Q: An arginine on a strand, with a lysine two residues further along, gives this site its most distinctive feature: positive charge beside greasy neighbors. The target is a YcfA-like protein from bacteria, perhaps just one domain of it, and the binder is a nanobody.

Target: MHPNKHIRAAIKYAVSMGWRVKQPASHAYCRLLCSHGHRLCKFSVWSTPRNPEDHARDIVRRVNQCPGGLPDDA
Starting binder, the first baseline: DVQLVESGGGLVQPGGSLRLSCAASGRTDDIVLSGWFRQAPGKAREFVVAITSRGITHDAVSLEGRFTISRDNAKNTVYLQINSLRPEDTAVYYCASGDPTDYFEFDGPGGYDYWGQGTLVTVSS

Here is the predicted structure of the unmutated complex.
């Protein structure tokens, strides 16, 4: 699990909203992807972000921006 | 720990319907993901449907919407409604739940930490 409690809670929120937790392509902690395959609904979670609470809020914001079952037109 | 108990299996006629139940007990507050899998004789276990704690559902495309998952939070119970039953739906149906903290897919077993004993559904030919 991620060492920061705010980021752990944000990841749990993403999963509750139908997002998957995937192995990162880089040195990130993990990658979050929505269940609809939208190219823009992706987020790289860092292990040691400069501001963990801002990073957690960014996760939540990206999850909330997902159009759900609608295409993202990107 | 969480314990899951399936019920509602039995013998049904083709074209019929059946509702399976999965009652959860124990430390259920942390469960984010619940789902149903099935295993026919001589075959690998396969994903049927899942629901998240916020009601987002995922279903196997090959099952063409005949399987509907729902939840009753007051009873800590998840349901599987199976419609238009076919002989190939004969299988042991397993309830599963989890709070995934590692990489997972909704249709793979990796996101599910707790599993029930299974309930048998037999569709006569």
């Amino acid at each position: 699990m991620h060492p920061n409690k705010h980021i752990r809670a944000a990841i749990k929120y993403a999963v509750s909203m139908g997002w998957r937790v995937k192995q990162p392509a880089s040195h990130a902690y993990c990658r979050l992807l929505c269940s609809h395959g939208h190219r823009l609904c992706k987020f790289s979670v860092w292990s040691t972000p400069r501001n963990p609470e801002d990073h957690a809020r960014d996760i939540v914001r990206r999850v909330n921006q997902c159009p759900g079952g609608l295409p993202d037109d990107a | 720990d969480v314990q899951l108990v399936e019920s509602g299996g039995g013998l049904v006629q083709p074209g019929g319907s059946l509702r399976l139940s999965c009652a959860a007990s124990g430390r259920t507050d942390d469960i984010v993901l619940s789902g149903w899998f099935r295993q026919a004789p001589g075959k690998a276990r396969e994903f049927v449907v899942a629901i998240t704690s916020r009601g987002i559902t995922h279903d196997a495309v090959s099952l063409e919407g005949r399987f509907t998952i729902s939840r009753d939070n007051a009873k800590n119970t998840v349901y599987l409604q199976i419609n238009s039953l076919r002989p190939e739906d004969t299988a042991v149906y397993y309830c599963a739940s989890g709070d995934p903290t590692d990489y997972f897919e909704f249709d793979g077993p990796g996101g599910y930490d707790y599993w029930g004993q299974g309930t048998l559904v037999t569709v006569s030919s």

A: Those residues are Arg20 and Lys22. The site also takes in the helix residues Lys12 to Met17 and the turn at Gly18. Residues are numbered sequentially along each chain, not by an antibody scheme. The structures and binding effects we discuss all come from calculation; no experiment has tested them.

Q: Start with two binder swaps, Ser53→Lys in CDR2 and Tyr103→Thr in CDR3. What is the expected affinity change for this mutant?

A: A decrease, predicted to be large, so the baseline stays. Tyr103 packs along target residues Val21 to Pro24 and Cys30, and its side chain hydrogen-bonds to the backbone of Tyr29. Ser53 only grazes Ser16. The mutant has no reliable modelled pose, but threonine is probably too small to cover what tyrosine covers.

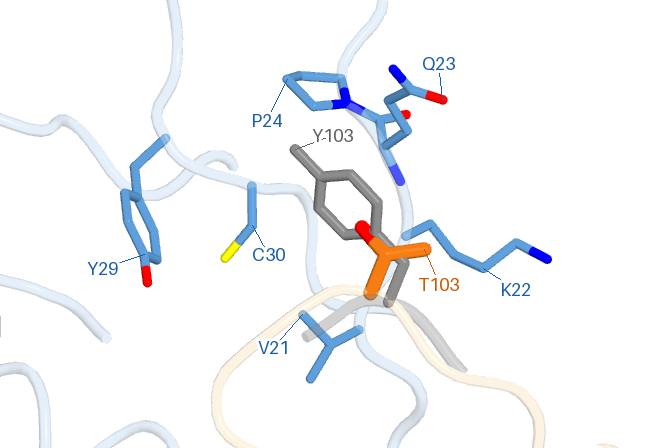
Tyr103→Thr with target residues Val21, Lys22, Gln23, Pro24, Tyr29 and Cys30; the old side chain is gray, the new one orange and the target blue. Dashes in these pictures mark polar contacts in a single prediction; the text goes by what most predictions agree on, which may be fewer bonds.

Q: With Ser53→Gly and Phe104→Asp, is binding to the target tightened or loosened?

A: Loosened, and by a lot, according to the prediction; the baseline is kept. CDR3's Phe104 packs on Val15, Arg20 and Val21, and pairs backbone to backbone with Val21. The mutant's own contacts can't be read with confidence. A likely problem is aspartate's charge, which sits poorly against the two valines.

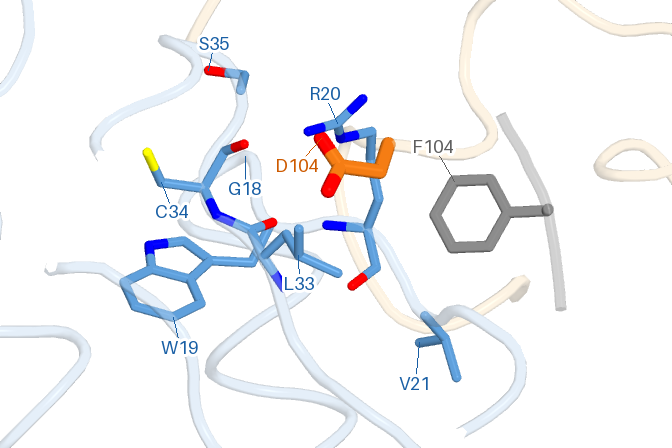
Phe104→Asp, laid onto the earlier design's pose, with target residues Gly18, Trp19, Arg20, Val21, Leu33, Cys34 and Ser35.

Q: A short answer, if you would: what is the expected effect of Asp30→Glu in CDR1 with Pro100→Gly in CDR3?

A: Expected to have practically no effect, so the baseline doesn't change. Glu30 keeps Asp30's salt bridge with Lys12, as the same charge would allow. Gly100 touches Ile11, Val15 and Val21 only lightly, much as Pro100 touched Val15. Elsewhere, Asp99 loses its salt bridge with Lys12, and Ile56 and His58 lose their packing on Gly18. The contacts don't show why these losses cost so little.

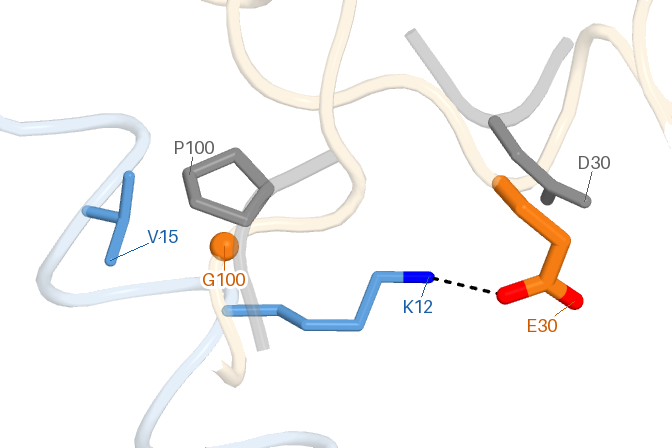
Asp30→Glu and Pro100→Gly with target residues Lys12 and Val15.

Q: Now two CDR2 swaps, Thr52→Phe and His58→Tyr. What affinity change is expected?

A: A large decrease, by prediction, and the baseline holds. Thr52 packs on Ser16, and its side chain hydrogen-bonds to that residue's backbone; His58 packs on Gly18. The mutant's pose is too uncertain to show replacements. Phenylalanine's side chain can't make a hydrogen bond like threonine's, which may be part of the cost.

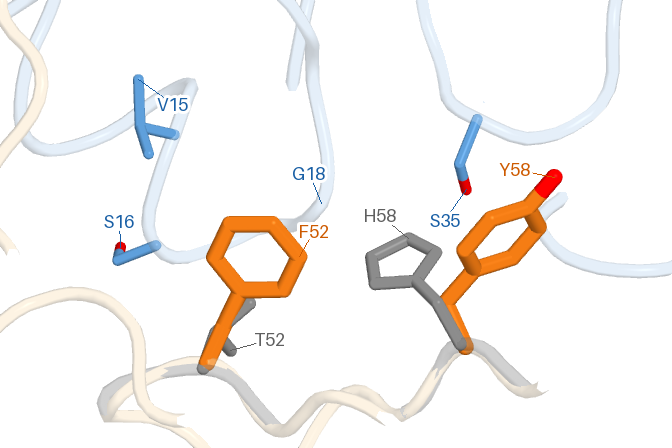
Thr52→Phe and His58→Tyr, laid onto the earlier design's pose, with target residues Val15, Ser16, Gly18 and Ser35.

Q: Thr52→Ser is gentler. Paired with Ile56→Gln, also in CDR2, does it tighten or loosen binding?

A: It loosens it, with a large predicted loss, and the baseline remains. Ser52 keeps a hydroxyl, so a missing hydrogen-bonding group is not an obvious explanation. Ile56 packs on Met17 and Gly18, and polar glutamine is probably a poorer partner for the methionine. With no dependable pose, the two swaps can't be separated.

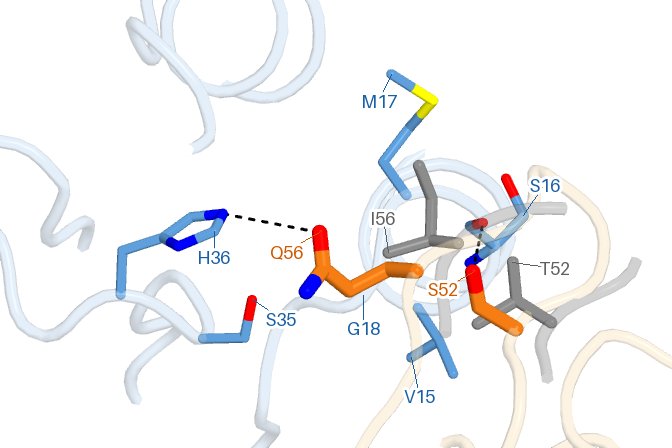
Thr52→Ser and Ile56→Gln with target residues Val15, Ser16, Met17, Gly18, Ser35 and His36.

Q: For my notes, briefly: what is the expected effect of Ser53→Thr with Ile56→Asn?

A: Expected to diminish binding, plainly though not drastically. The baseline is unchanged. Ser53 has little contact to lose, whereas Ile56 offers a greasy surface to Met17. Asparagine is polar and smaller, which probably suits that spot less well. Again, the model is unsure how the mutant sits.

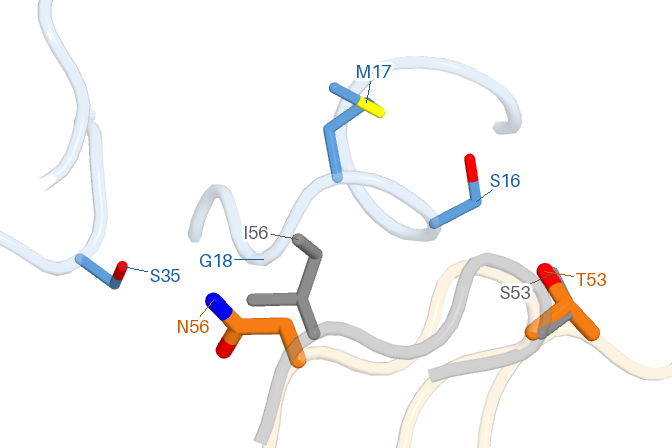
Ser53→Thr and Ile56→Asn with target residues Ser16, Met17, Gly18 and Ser35.

Q: What is the expected affinity change for Ser53→Gly with Phe104→Gly?

A: A decrease, and a large one in the prediction, so the baseline stands. Glycine has no side chain to replace the phenylalanine ring that packs on Val15, Arg20 and Val21. That is the likeliest reason, although the mutant's pose is unclear and Ser53 changed too.

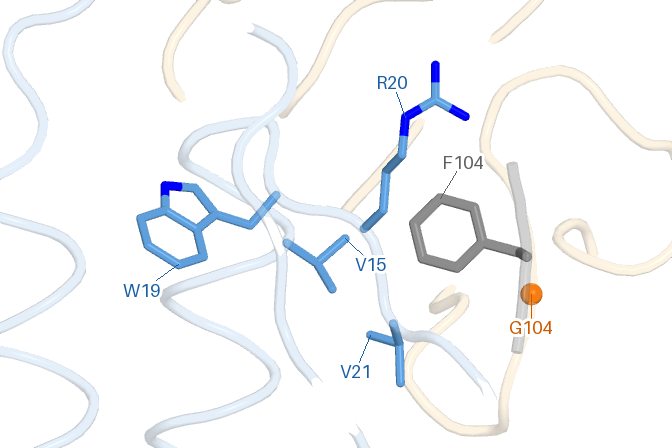
Phe104→Gly with target residues Val15, Trp19, Arg20 and Val21.

Q: With Ser53→Asp and Tyr103→Asn, is binding tightened or loosened?

A: Loosened, by a plain margin in the prediction; we keep the baseline. Asp53 grazes Ser16 just as Ser53 did. Asn103 retains only a light touch on Val21, probably because it is smaller and has no ring. Asp30 also loses its salt bridge with Lys12. Two gains, a hydrogen bond from His58 to the backbone of Gly18 and packing of Asp102 on Met1, don't appear to compensate.

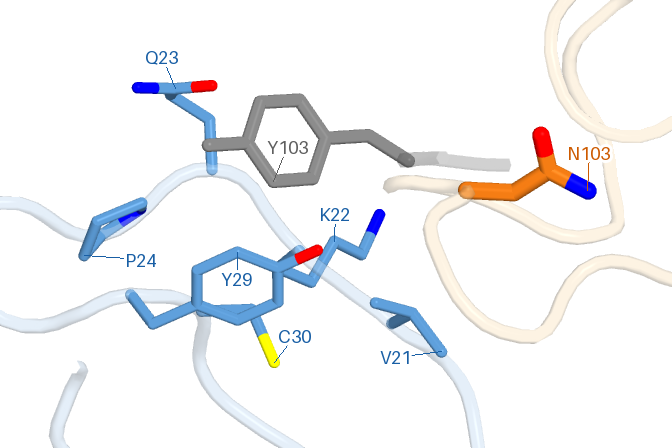
Tyr103→Asn with target residues Val21, Lys22, Gln23, Pro24, Tyr29 and Cys30.

Q: In short, what should Val32→Tyr in CDR1 with Phe104→Tyr do to binding?

A: It is expected to diminish it, plainly, and the baseline is retained. Val32 packs on Lys12, Val15 and Ser16, while Tyr32 keeps only Lys12. Tyr104 still packs on both valines and keeps the backbone pairing with Val21. Its side chain even gains a hydrogen bond to the backbone of Trp19, but its packing on Arg20 goes. Pro100 now packs on Val15, and Asp30 loses its salt bridge with Lys12. The bulkier Tyr32 may fit less closely, though neither swap can be blamed alone.

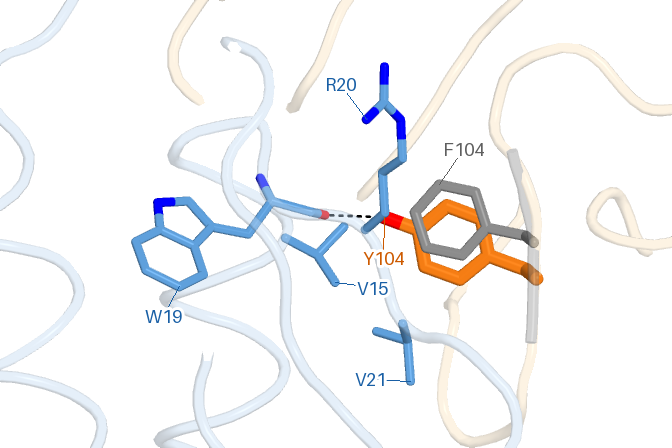
Phe104→Tyr with target residues Val15, Trp19, Arg20 and Val21.

Q: Next, two CDR3 swaps, Asp99→Asn and Tyr103→Phe. What affinity change is expected?

A: A plain decrease, by prediction, leaving the baseline in place. Asp99 forms a salt bridge with Lys12; uncharged Asn99 can't, and barely meets it. Phe103 still packs on Lys22 and Gln23 but loses the other packing and the hydrogen bond to Tyr29's backbone. The missing charge and hydroxyl probably both matter, in unknown shares.

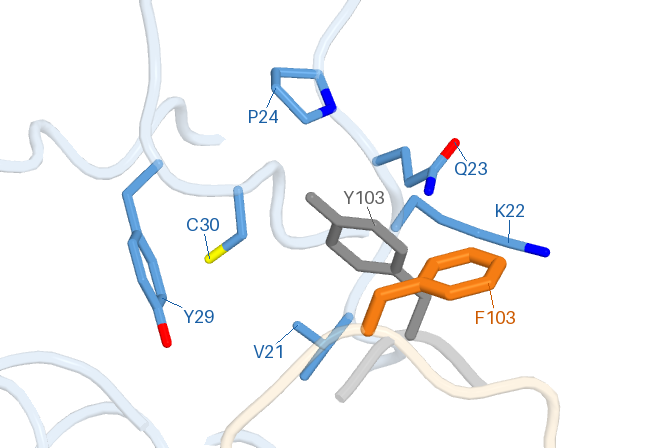
Tyr103→Phe, from the mutant that also carries Asp99→Asn, with target residues Val21, Lys22, Gln23, Pro24, Tyr29 and Cys30.

Q: Does Tyr103→Phe tighten or loosen binding when it comes with Arg54→Val in CDR2?

A: It looks loosened, with a large predicted loss. The baseline carries on. Arg54 packs on Tyr13, Ser16 and Met17 and hydrogen-bonds with Ser16. Valine is shorter and can't form that bond through its side chain, a probable cost on top of the lost tyrosine hydroxyl. No trustworthy pose shows what remains.

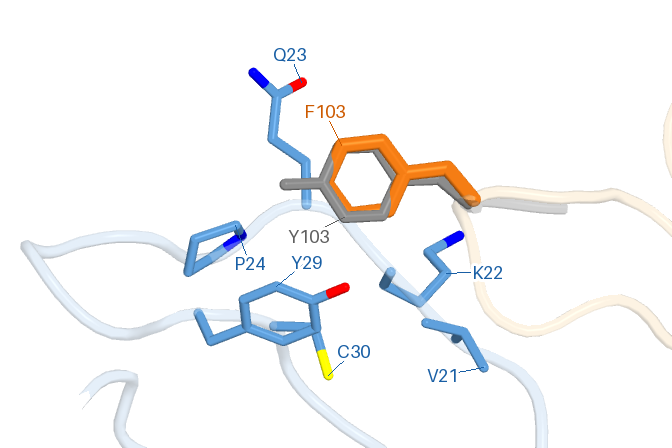
Tyr103→Phe, from the mutant that also carries Arg54→Val, with target residues Val21, Lys22, Gln23, Pro24, Tyr29 and Cys30.

Q: A brief answer again, please: what is the expected effect of Pro100→Trp with Tyr103→Trp?

A: Expected to diminish binding, plainly, so the baseline is not replaced. Pro100 has only a light touch on Val15, whereas Tyr103 has broad packing and its Tyr29 hydrogen bond. Two bulky tryptophans may be hard to fit in one loop, but the pose is too doubtful to confirm it.

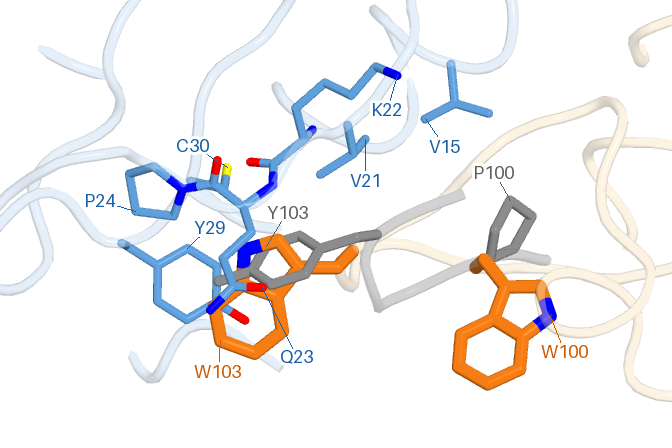
Pro100→Trp and Tyr103→Trp with target residues Val15, Val21, Lys22, Gln23, Pro24, Tyr29 and Cys30.

Q: What affinity change is expected for Thr52→Arg with Phe104→Tyr?

A: A decrease, predicted to be large; the baseline survives. Arginine puts bulk and positive charge where small Thr52 met Ser16, on a site already rich in positive charge. That may be the main difficulty, but Phe104 changed as well and the modelled pose is unreliable.

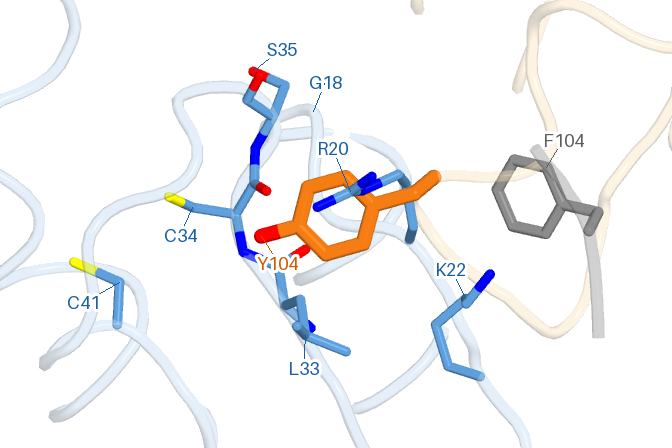
Phe104→Tyr, laid onto the earlier design's pose, with target residues Gly18, Arg20, Lys22, Leu33, Cys34, Ser35 and Cys41.

Q: With Tyr103→Asn and Glu105→Tyr, both in CDR3, is binding tightened or loosened?

A: Loosened, plainly, in the prediction, and the baseline persists. Glu105 forms salt bridges with Arg20 and Lys22 and packs on Lys22. Tyrosine has no negative charge to offer them, a likely loss alongside that of Tyr103. The mutant's actual contacts remain uncertain.

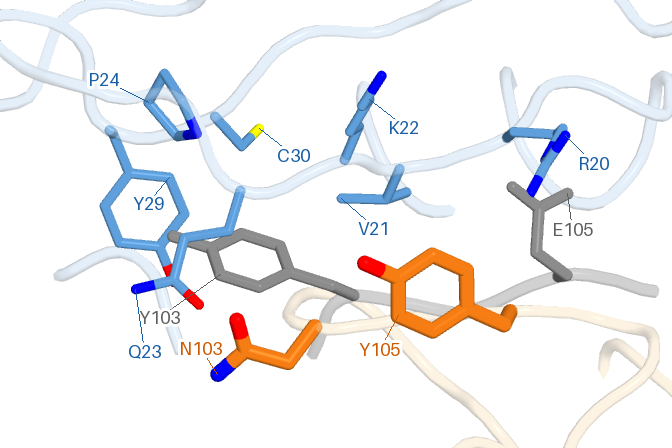
Tyr103→Asn and Glu105→Tyr with target residues Arg20, Val21, Lys22, Gln23, Pro24, Tyr29 and Cys30.

Q: And the short version for Arg54→Leu with Phe104→Tyr?

A: Expected to diminish binding, by a large margin, so there is no new baseline. Leucine can pack, but its side chain can't hydrogen-bond with Ser16 as Arg54 does. That is a plausible reason, not a proven one, since the pose is unclear and Phe104 changed too.

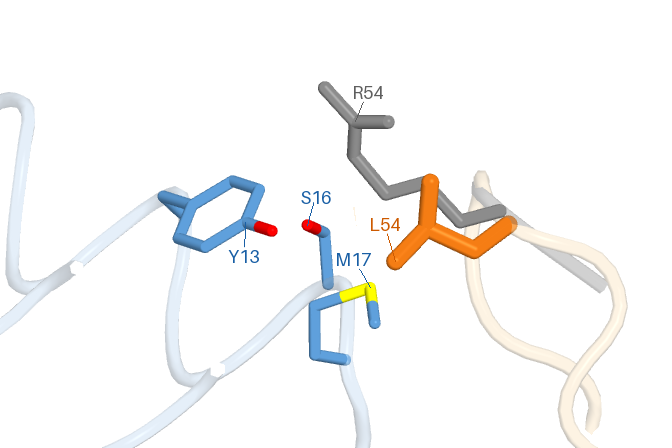
Arg54→Leu, laid onto the earlier design's pose, with target residues Tyr13, Ser16 and Met17.

Q: What is the expected affinity change for Tyr103→Arg with Glu105→Asp?

A: An increase, a plain one by prediction, and this mutant becomes the baseline. Arg103 gives up much of tyrosine's packing, but its side chain still hydrogen-bonds to Tyr29's backbone, it packs on Tyr29, and its own backbone bonds to Gln23. Asp105 keeps the salt bridges with Arg20 and Lys22, packs on Arg20 and Val21, and hydrogen-bonds to Val21's backbone. Asp107 gains a salt bridge with Arg20, Pro100 packs on Val15, and Thr101 packs on Lys12. Against that, Asp30 loses its Lys12 salt bridge, and Phe104 loses Val15 and its backbone pairing. The added acid contact with Arg20 probably helps, but the two swaps can't be credited separately.

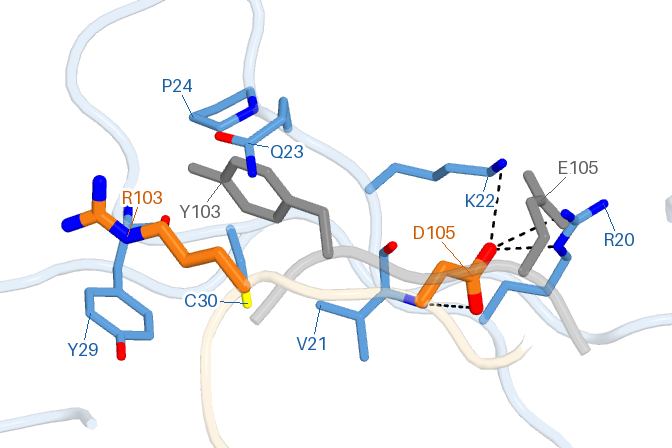
Tyr103→Arg and Glu105→Asp with target residues Arg20, Val21, Lys22, Gln23, Pro24, Tyr29 and Cys30.

Q: On that new baseline, do Ile56→Ala and Asp102→Ala tighten or loosen binding?

A: They loosen it, plainly, as predicted, so the baseline keeps Ile56 and Asp102. Ala56 only skims Ser16, Met17 and Gly18, probably because it is so small. Asp102's side chain had hydrogen-bonded to Met1's backbone, and Ala102 has no steady contact. Also lost are Asp99's packing on Lys12, Arg103's backbone bond to Gln23 and Asp105's salt bridge with Arg20.

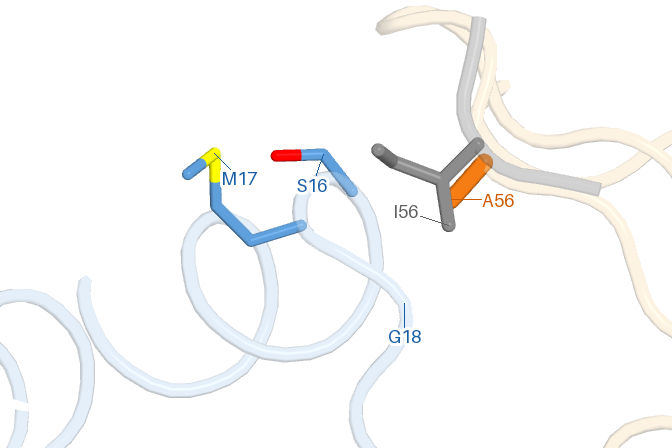
Ile56→Ala with target residues Ser16, Met17 and Gly18.

Q: Briefly, what is the expected effect of Ile56→Phe with Pro100→Ala?

A: Expected to enhance binding, plainly, and both swaps join the baseline. Phe56 packs on Met17 and Gly18 as Ile56 did, and Ala100 still packs on Val15. Asp99 loses its salt bridge and packing with Lys12, and Thr101 its packing there. The contacts alone don't explain the gain; the larger aromatic ring may cover Met17 better, but Pro100 changed too.

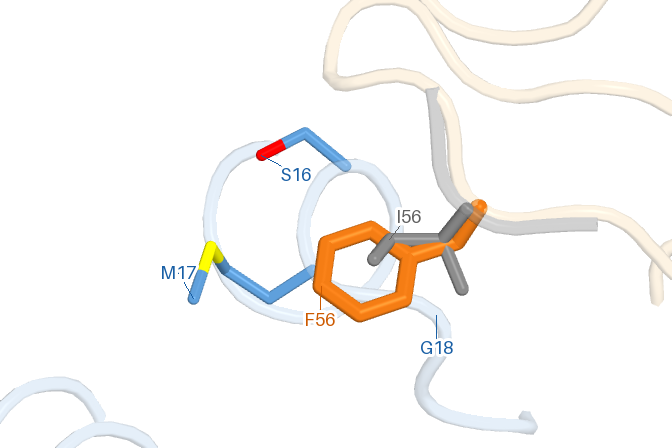
Ile56→Phe with target residues Ser16, Met17 and Gly18.

Q: Last, Asp102→Ala with Asp107→Glu. What affinity change is expected?

A: A decrease, predicted to be large, so the baseline stays put. Alanine can't replace Asp102's side-chain hydrogen bond to Met1's backbone, which probably hurts. Glu107 keeps the charge that Asp107 uses to pair with Arg20, so its part is unclear, especially without a dependable pose.

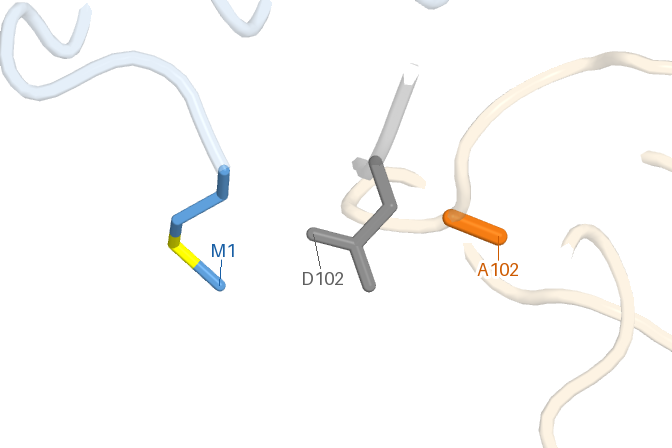
Asp102→Ala, laid onto the earlier design's pose, with target residue Met1.

Q: Which design finishes best?

A: The one carrying Ile56→Phe, Pro100→Ala, Tyr103→Arg and Glu105→Asp. It is predicted to bind far better than the start, with moderate confidence in its modelled interface.

Final binder: DVQLVESGGGLVQPGGSLRLSCAASGRTDDIVLSGWFRQAPGKAREFVVAITSRGFTHDAVSLEGRFTISRDNAKNTVYLQINSLRPEDTAVYYCASGDATDRFDFDGPGGYDYWGQGTLVTVSS

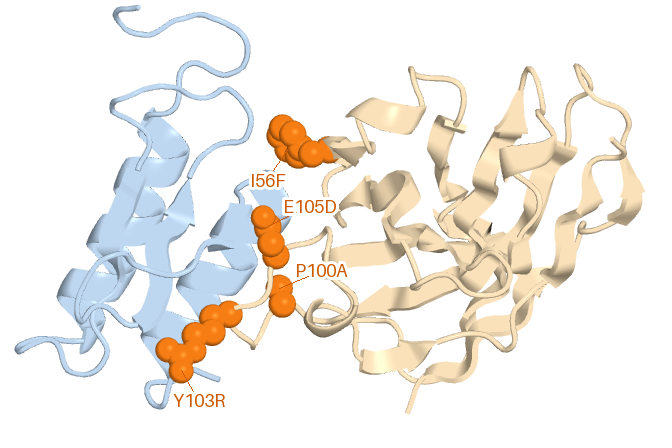
The whole final complex, with the target pale blue, the binder pale orange, and the side chains that differ from the start shown as orange spheres.

Q: So what does this target want from a binder?

A: The predictions favor acids facing Arg20 and Lys22: aspartate at 105, with Asp107 also pairing with Arg20. At 103, arginine does best, though only alongside Asp105; threonine, asparagine, phenylalanine and tryptophan all come with losses. Asp102 looks worth keeping for Met1, as both mutants without it fare worse.

Against the helix, they favor a large greasy side chain at 56 for Met17, with phenylalanine ahead of isoleucine and glutamine, asparagine and alanine best avoided. They also favor keeping Thr52 and Arg54 for Ser16, and Val32 for Lys12, Val15 and Ser16. Position 100 seems to suit something small near Val15: glycine and alanine are tolerated, while tryptophan appears in a losing pair.

Phe104 is best left alone, since aspartate, glycine and tyrosine all appear in weaker mutants, even though its contacts fade in the final model. Salt bridges to Lys12 look less essential, because the best design has none. Nearly all these swaps were made in pairs, so each lesson is a lead to test singly, not a settled rule.